# Recognition of ribosomal protein L30E by a helical minibinder

An arginine projects from a loop of ribosomal protein L30E from Oscillospiraceae, offering a binder a positive charge, hydrogen-bond donors and a flat face to pack against. Beside it lies a nonpolar helical surface bordered by lysines. The binder examined here has 93 residues. All structures and changes in binding come from computation, and none has been measured.

Target sequence: MSVSKEKLFGLLTICRKAGRMTMGFDSVKESILTDKAKAVFLASDISAKTEKEVRFFADQKAVPVHCIDATIAEIEFSVGRKAGVIGICDEGFAKKLTELIG

Starting binder sequence: PSEKEHKKIDEVLIKVLKKNLPEKEAEENIKVYSAFSPEIRALIYKLAVGEDISSKEFDELKKRMDGETLIDLLMKLAEHSDEIEELMKELNQ

Folding the sequences together gives this model.
Amino acid sequence: MSVSKEKLFGLLTICRKAGRMTMGFDSVKESILTDKAKAVFLASDISAKTEKEVRFFADQKAVPVHCIDATIAEIEFSVGRKAGVIGICDEGFAKKLTELIG
Amino acid sequence: PSEKEHKKIDEVLIKVLKKNLPEKEAEENIKVYSAFSPEIRALIYKLAVGEDISSKEFDELKKRMDGETLIDLLMKLAEHSDEIEELMKELNQ
């Protein structure tokens, strides 16, 4: 695993431990609609239907959506929970995660 | 944490920063770390080794510095969580 990807998973773990991360479609949708989510990250193997629905709600609130180079299984292994859709509820964390992807 | 435990936490985290960063970068990160109260430094330790803290505790950390500076410090320390735990174990023996 590359150093950049290892840092990505490390930062995701910190976000989860700090209570600044939502996981799963329903929780992330709620965080978007209540103006808590600052960015959304999608697993590489998320369904097209789920991606379309997430982008619909995120666009309404001008919340950026990014795809990460990690499957749902890889996220579960590294972060400790299965998640196809991840919402980040802190602007600083969201910025750092976006930089790591880019 | 007791006064003795706070001293151990500080010793370990400062040592890890000095050992794993270029001298100038280590000095900058130690200065940032040292500006926090002992209670907040203990929360930084918990996050670095992956122990849980509440969102309210983390928000308190953010109020004392801009969030990006704190996140950078945490990432530096979290890259060395195994070393932090190993050094703490040595001090507790």
């Amino acid at each position: 695993m590359s150093v950049s990807k290892e840092k990505l998973f490390g930062l995701l773990t910190i976000c989860r431990k700090a209570g600044r991360m939502t996981m799963g479609f329903d929780s992330v949708k709620e965080s978007i609609l209540t103006d808590k989510a600052k960015a959304v990250f999608l697993a590489s193997d998320i369904s097209a239907k789920t991606e379309k629905e997430v982008r619909f709600f995120a666009d309404q609130k001008a919340v950026p959506v990014h795809c990460i180079d990690a499957t749902i299984a890889e996220i579960e292994f590294s972060v400790g929970r299965k998640a196809g859709v991840i919402g980040i509820c802190d602007e600083g964390f969201a910025k750092k995660l976006t930089e790591l992807i880019g | 944490p007791s006064e003795k435990e706070h001293k151990k936490i500080d010793e370990v985290l400062i040592k890890v920063l000095k050992k794993n960063l270029p001298e100038k970068e280590a000095e900058e990160n130690i200065k940032v770390y040292s500006a926090f109260s002992p209670e907040i430094r203990a929360l930084i330790y918990k996050l670095a080794v992956g122990e849980d803290i509440s969102s309210k505790e983390f928000d308190e950390l953010k109020k004392r510095m801009d969030g990006e500076t704190l996140i950078d410090l945490l990432m530096k320390l979290a890259e060395h969580s195994d070393e932090i735990e190993e050094l703490m174990k040595e001090l507790n023996q």

The arginine is the target's R20, which forms a salt bridge with D59 in the binder's fourth helix. Nearby, binder F58 rests on target A18, R20 and F93. The binder's third helix and the following loop meet target K17, while its fifth helix runs past target K7, L11, I14 and G92 to K96.

Each variant is compared with the baseline, the best design up to that point. Substitutions always refer to the binder.

## A78L

With A78L, predicted affinity falls. The alanine, in the fifth helix, only grazes target I14. Leucine might be expected to extend that nonpolar contact, but the variant has no reliably modelled binding position, so its contacts cannot explain the loss. Alanine stays.

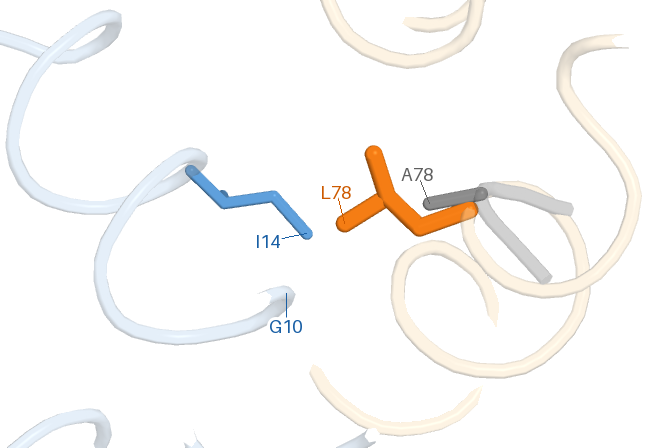
A78L is overlaid on the earlier design's pose near target G10 and I14, with the old side chain gray, the new one orange and target residues blue. Here and below, any dashes link polar atoms that lie close in one sampled model; a bond that most other predictions lack is treated as absent in the text.

## P1S

Predicted affinity rises with P1S, which becomes the baseline. Neither proline nor serine at the binder's amino terminus makes lasting contact with the target, and the interface offers no explanation for the gain.

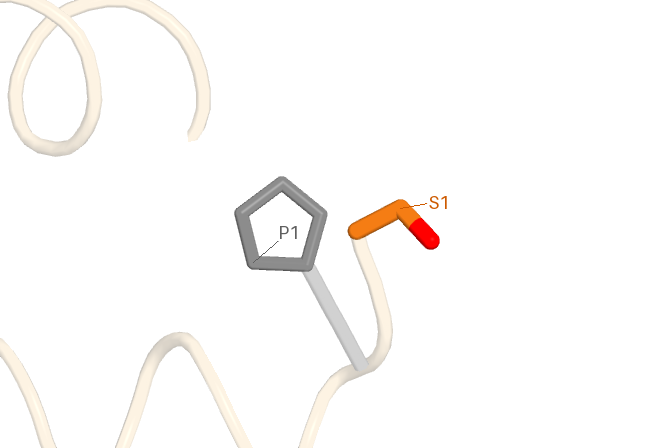
P1S is shown with no target residue close enough to be drawn.

## L74I

L74I leaves predicted affinity essentially unchanged. Both isomers pack against target I14 from the fifth helix. Binder A78 loses its contact with I14 as M75 gains one, and binder E68 settles against target K95. The patch appears to accept either aliphatic shape at this size. The baseline keeps leucine.

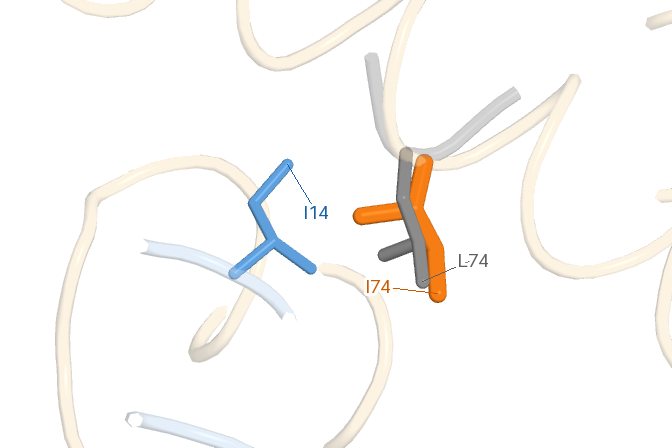
L74I is shown beside target I14.

## F58Y

On substituting F58Y, predicted affinity increases sharply. Tyrosine covers target A18, R20 and F93 just as phenylalanine does, and elsewhere binder E68 gains contact with target K95. The added hydroxyl may suit a site where nonpolar surface meets charged groups such as target R20 and D90. It makes no identified hydrogen bond, however, so the contacts do not account for the size of the gain. Y58 is carried forward.

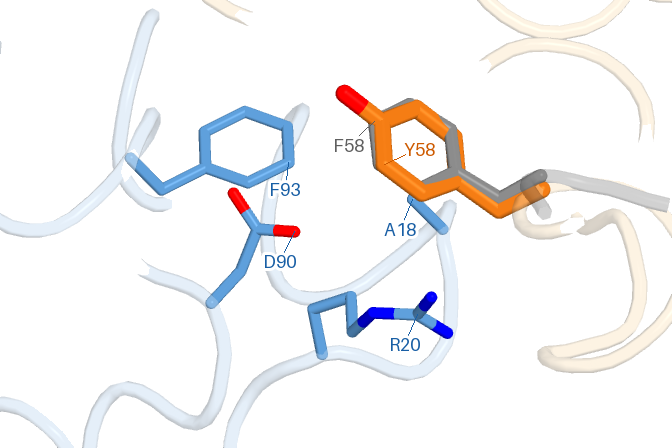
F58Y is shown among target A18, R20, D90 and F93.

## I53D + E79W

Together, I53D + E79W make predicted affinity fall. Binder I53, in the loop before the fourth helix, shares a backbone hydrogen bond with target K17, whereas aspartate scarcely reaches that residue. At position 79, tryptophan trades a salt bridge to target K7 for packing on E6 and K7.

The changes spread. Binder L47, A48 and S54 gain backbone hydrogen bonds to K17, but D52 loses its salt bridge there and S55 its hydrogen bonds to target R20. This rearrangement may be the cost, though neither substitution can be singled out. Both are dropped.

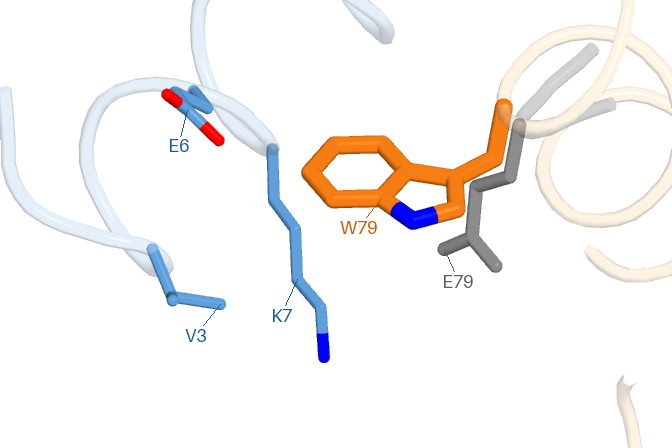
E79W is shown with target V3, E6 and K7.

## L43Y + G67S

The pair L43Y + G67S raises predicted affinity and enters the baseline. Position 43, in the third helix, has no persistent target contact with either side chain. Serine 67 brushes target G92, where glycine made no steady contact. Binder M75 also gains packing on target K96, while E68 loses its packing on K95. Serine may steady the fifth helix better than flexible glycine, but the contributions of the substitutions cannot be separated.

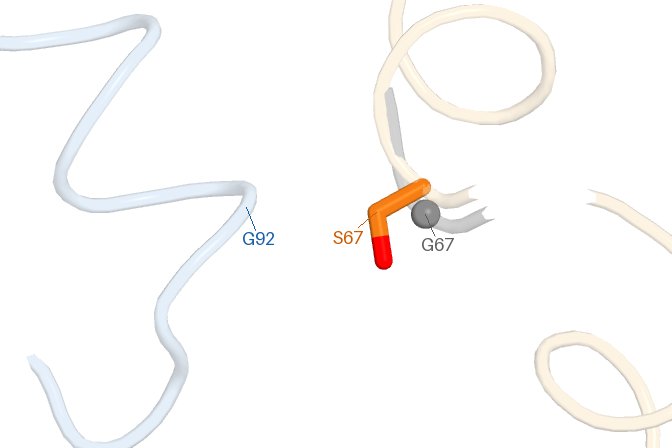
G67S is shown next to target G92.

## S55L

Predicted affinity falls steeply with S55L. In the baseline, this fourth-helix serine hydrogen-bonds to target R20 through both its backbone and its side chain. Leucine packs on G19 and R20 but keeps neither bond. It has no hydroxyl to offer, and its bulk probably hinders a close approach to the target loop. Serine is retained.

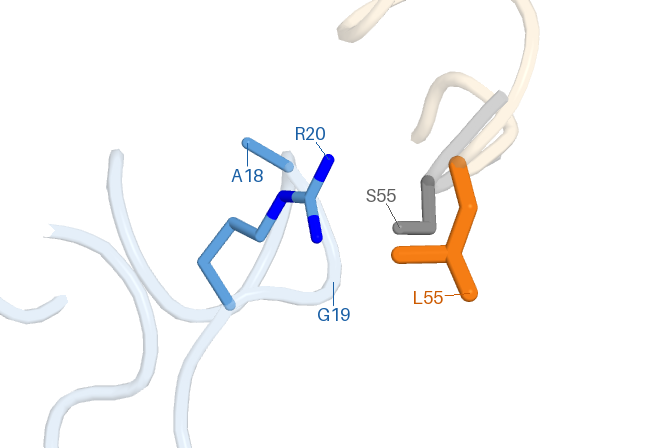
S55L is shown against target A18, G19 and R20.

## I40E + D52A

With I40E + D52A, predicted affinity increases, and both substitutions are kept. Position 40, in the third helix, remains out of steady contact with the target. In the loop, alanine 52 packs on target K17 in place of the aspartate's salt bridge. Exposed ion pairs compete with water and often contribute little, which may explain why this one can be spared. Whether the gain comes from the alanine or the glutamate is unresolved.

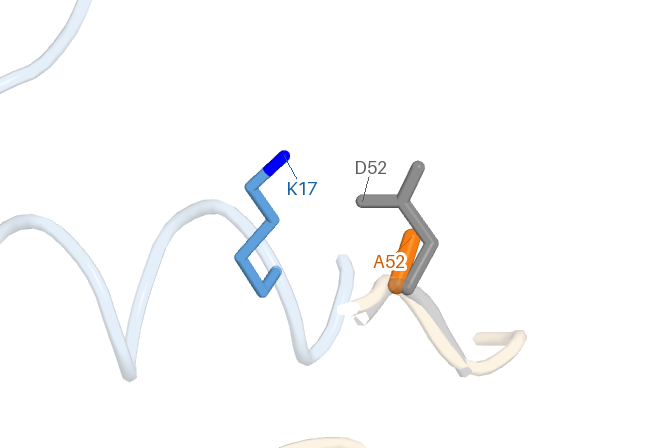
D52A is shown beside target K17.

## G50I + Y58M

Predicted affinity decreases for G50I + Y58M. The loop glycine's backbone hydrogen bond to target K17 gives way to packing by isoleucine, which is far more restricted in backbone shape. Methionine 58 still reaches target A18, R20 and F93, but lacks tyrosine's flat ring and hydroxyl. Either change could be responsible, and neither is adopted.

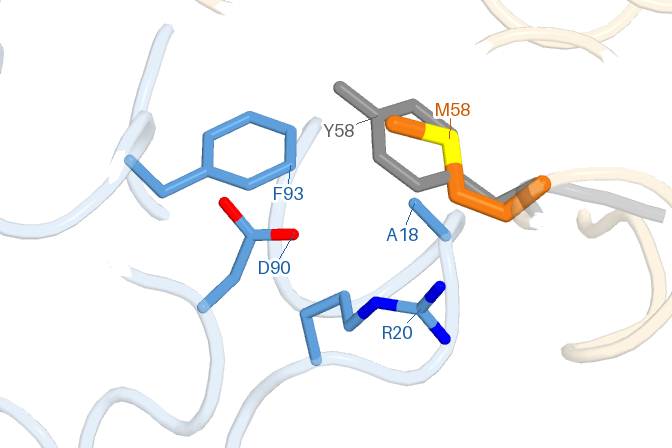
Y58M is shown among target A18, R20, D90 and F93.

## E79D

E79D has little effect on predicted affinity. Aspartate is a methylene shorter than glutamate, yet it preserves the salt bridge from the fifth helix to target K7. The flexible lysine can presumably make up the distance. E79 remains in the baseline.

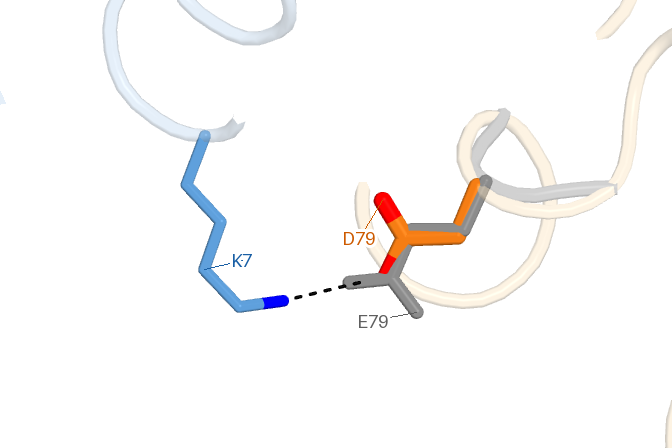
E79D is shown with target K7.

## E51Y + D59W

When E51Y + D59W are introduced, predicted affinity falls. Loop position 51 only skims target K17, before and after. At position 59, the salt bridge to target R20 disappears and the tryptophan makes only marginal contact. Binder K62 gains a salt bridge to target E91. Removing the arginine's charge partner is the likelier cause, although the pairing leaves this unproven. The variant is set aside.

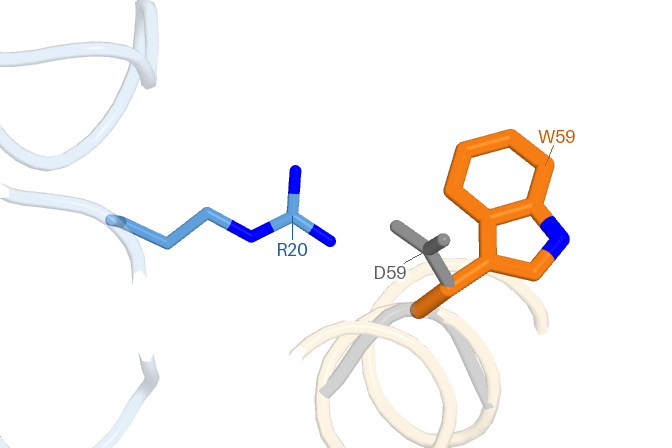
D59W is shown near target R20.

## L74F

L74F brings a large decrease in predicted affinity. Phenylalanine still packs on target I14, but other fifth-helix contacts are lost: binder M75 with target K96, A78 with I14, and E79 with K7. Binder E68 gains a salt bridge to target K95 while approaching the like charge of E99. Since isoleucine is tolerated here, the larger, rigid ring probably shifts the helix out of place. Leucine stays.

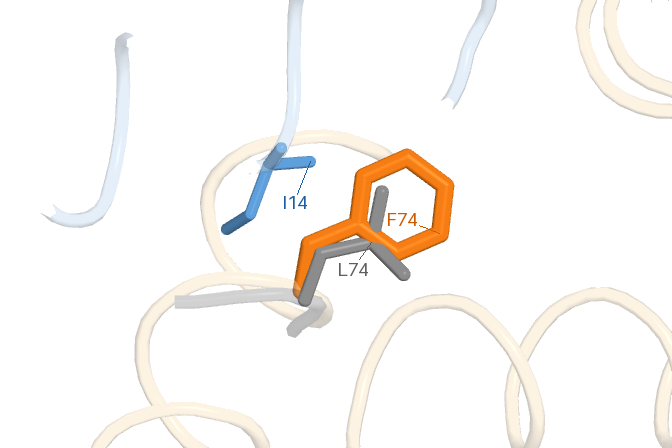
L74F is shown against target I14.

## A78F + E79Q

Predicted affinity holds about level with A78F + E79Q. Phenylalanine extends the contact at position 78 from target I14 to G10 and T13, while neutral glutamine gives up the salt bridge to K7. Binder M75 leaves target K96 and picks up K7 and I14.

Added packing may offset the lost ion pair, or both may matter little. The ring does fit, so size alone is unlikely to explain the earlier result with leucine at position 78. The baseline is unchanged.

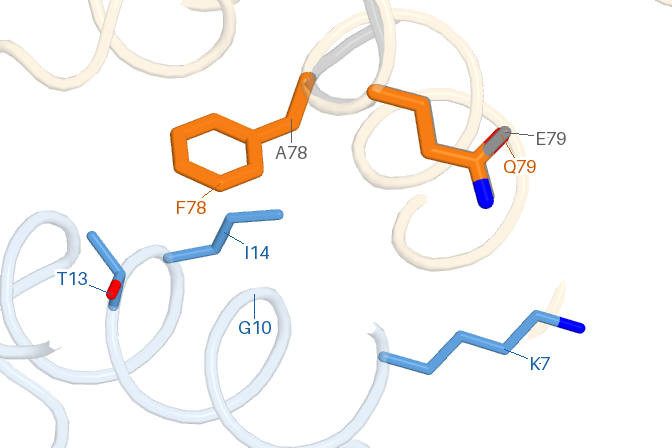
A78F + E79Q are shown with target K7, G10, T13 and I14.

## D59E

With D59E, predicted affinity barely moves. The longer carboxylate side chain maintains the salt bridge to target R20. Taken with the tryptophan variant, this suggests that charge matters more here than exact reach. Aspartate is kept.

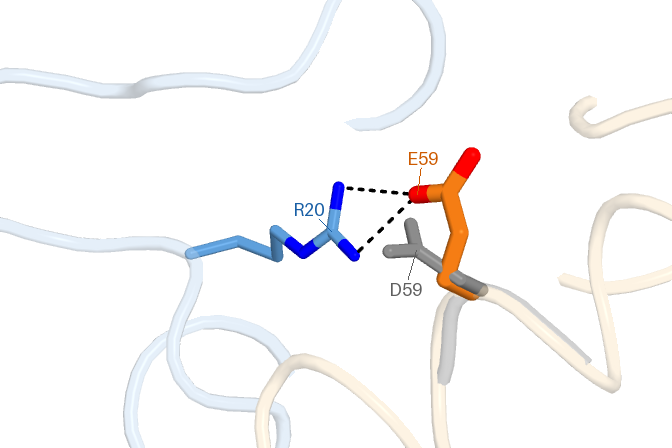
D59E is shown beside target R20.

## A52E + Y58F

Combining A52E + Y58F lowers predicted affinity. Glutamate 52 packs on target K17, as alanine does, without forming a salt bridge. Phenylalanine 58 retains the contacts with target A18, R20 and F93. Elsewhere, binder M75 loses target K96, and E68 pairs with K95 close to the like-charged E99. The earlier gain from F58Y alone points to the missing hydroxyl, though the glutamate may contribute. Neither substitution is kept.

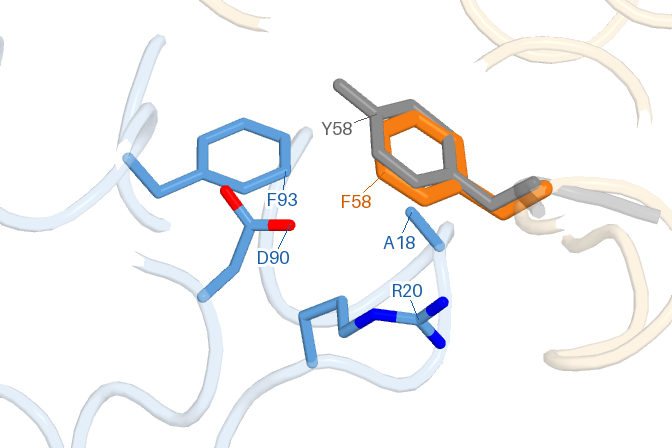
Y58F is shown among target A18, R20, D90 and F93.

## A52Q

Predicted affinity is much the same after A52Q. Glutamine preserves the packing on target K17 and adds a hydrogen bond to its backbone. That bond may only repay the cost of ordering a flexible side chain and stripping it of water. Alanine remains.

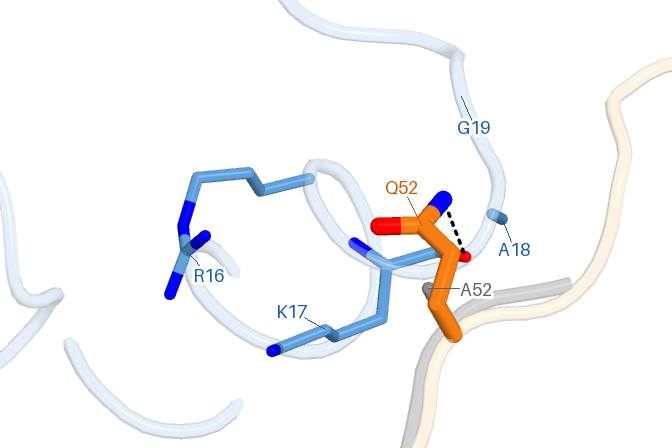
A52Q is shown with target R16, K17, A18 and G19.

## I53M + S55Q

For I53M + S55Q, predicted affinity falls markedly. Methionine 53 keeps the backbone hydrogen bond with target K17. Glutamine 55 bonds to the backbone of target G19 but loses serine's bonds to R20. Binder A52, M75 and E79 also lose their respective contacts with target K17, K96 and K7, while E68 gains a salt bridge to K95.

The resemblance to S55L implicates position 55 and suggests that polarity alone cannot replace serine, although methionine's part is unknown. The pair is discarded.

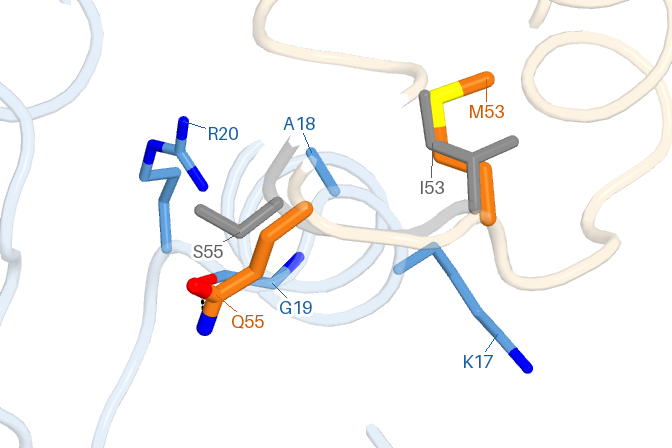
I53M + S55Q are shown along target K17, A18, G19 and R20.

## S55F + I71T

Predicted affinity decreases with S55F + I71T. Phenylalanine 55 packs on target R20 and keeps the backbone hydrogen bond to it, but the side-chain bond is gone. In the fifth helix, threonine 71 retains isoleucine's contacts with target G92, F93 and K96 and adds L11. Binder S67 gains a hydrogen bond to the G92 backbone, and E68 packs and pairs with target K95.

Losing serine's hydroxyl again seems costly, but placing polar threonine on a largely nonpolar patch may also count. The baseline stands.

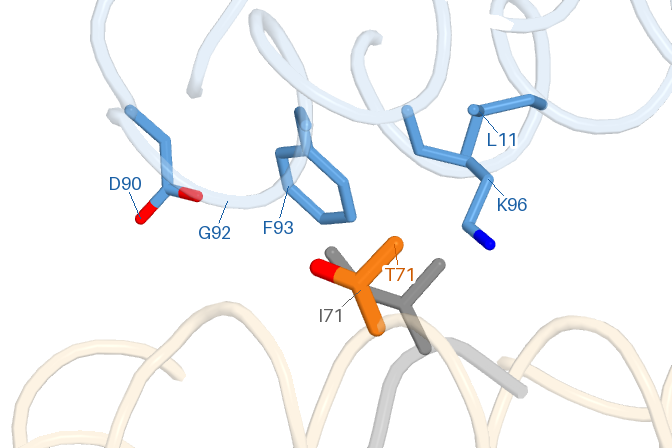
I71T is shown among target L11, D90, G92, F93 and K96.

## E51G

E51G produces no clear change in predicted affinity. Glutamate and glycine alike sit at the fringe of target K17, suggesting that this loop side chain contributes little. Binder A52 and M75 lose their packing on target K17 and K96, respectively, without evident cost. The substitution is not carried forward.

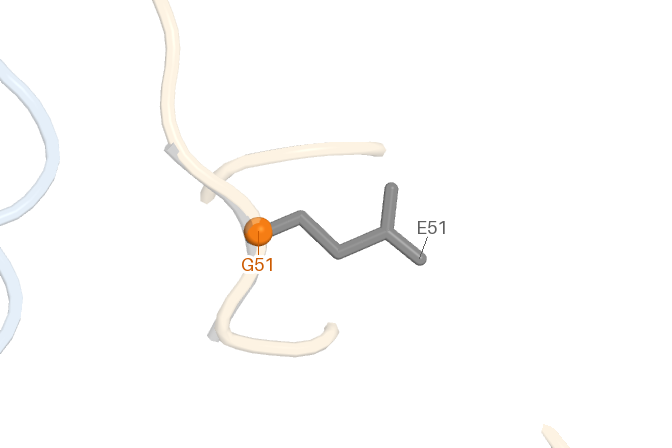
E51G is shown with no target residue near enough to be drawn.

## The resulting design

The best design carries P1S + I40E + L43Y + D52A + F58Y + G67S. Its predicted affinity increases greatly over that of the starting binder, and its interface is modelled with confidence.

Final binder sequence: SSEKEHKKIDEVLIKVLKKNLPEKEAEENIKVYSAFSPEERAYIYKLAVGEAISSKEYDELKKRMDSETLIDLLMKLAEHSDEIEELMKELNQ

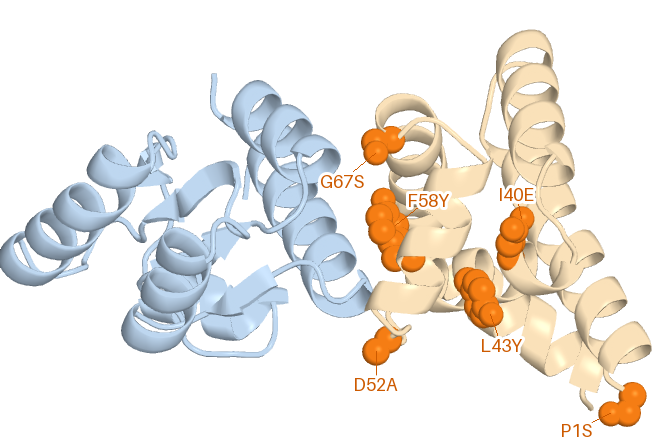
The final complex shows the target in pale blue and the binder in pale orange, with side chains that differ from the start as orange spheres.

## What L30E asks of a binder

The predictions favor a closely fitted set of partners around target R20: serine at binder position 55 for hydrogen bonding, tyrosine at 58 to cover target A18, R20 and F93, and either acidic residue at 59. Every variant with a larger residue at 55 loses predicted affinity, as do those that replace the tyrosine or remove the acid, though most of these carry a second substitution.

At target K17, the favored arrangement uses backbone hydrogen bonds from binder G50 and I53, with packing from L47. Position 52 needs no charge, and alanine or glutamine serves about equally.

Along the fifth helix, the models favor leucine or isoleucine at 74 against target I14, with I71 and M75 covering the neighboring nonpolar surface. Phenylalanine at 74 and leucine at 78 are best avoided. Binder K62, D72 and E79 pair with target D90, K96 and K7, but the first two are untested and the last appears negotiable. Across the site, added bulk or an extra contact is no assurance of higher predicted affinity, especially when it displaces the hydrogen bonds to R20.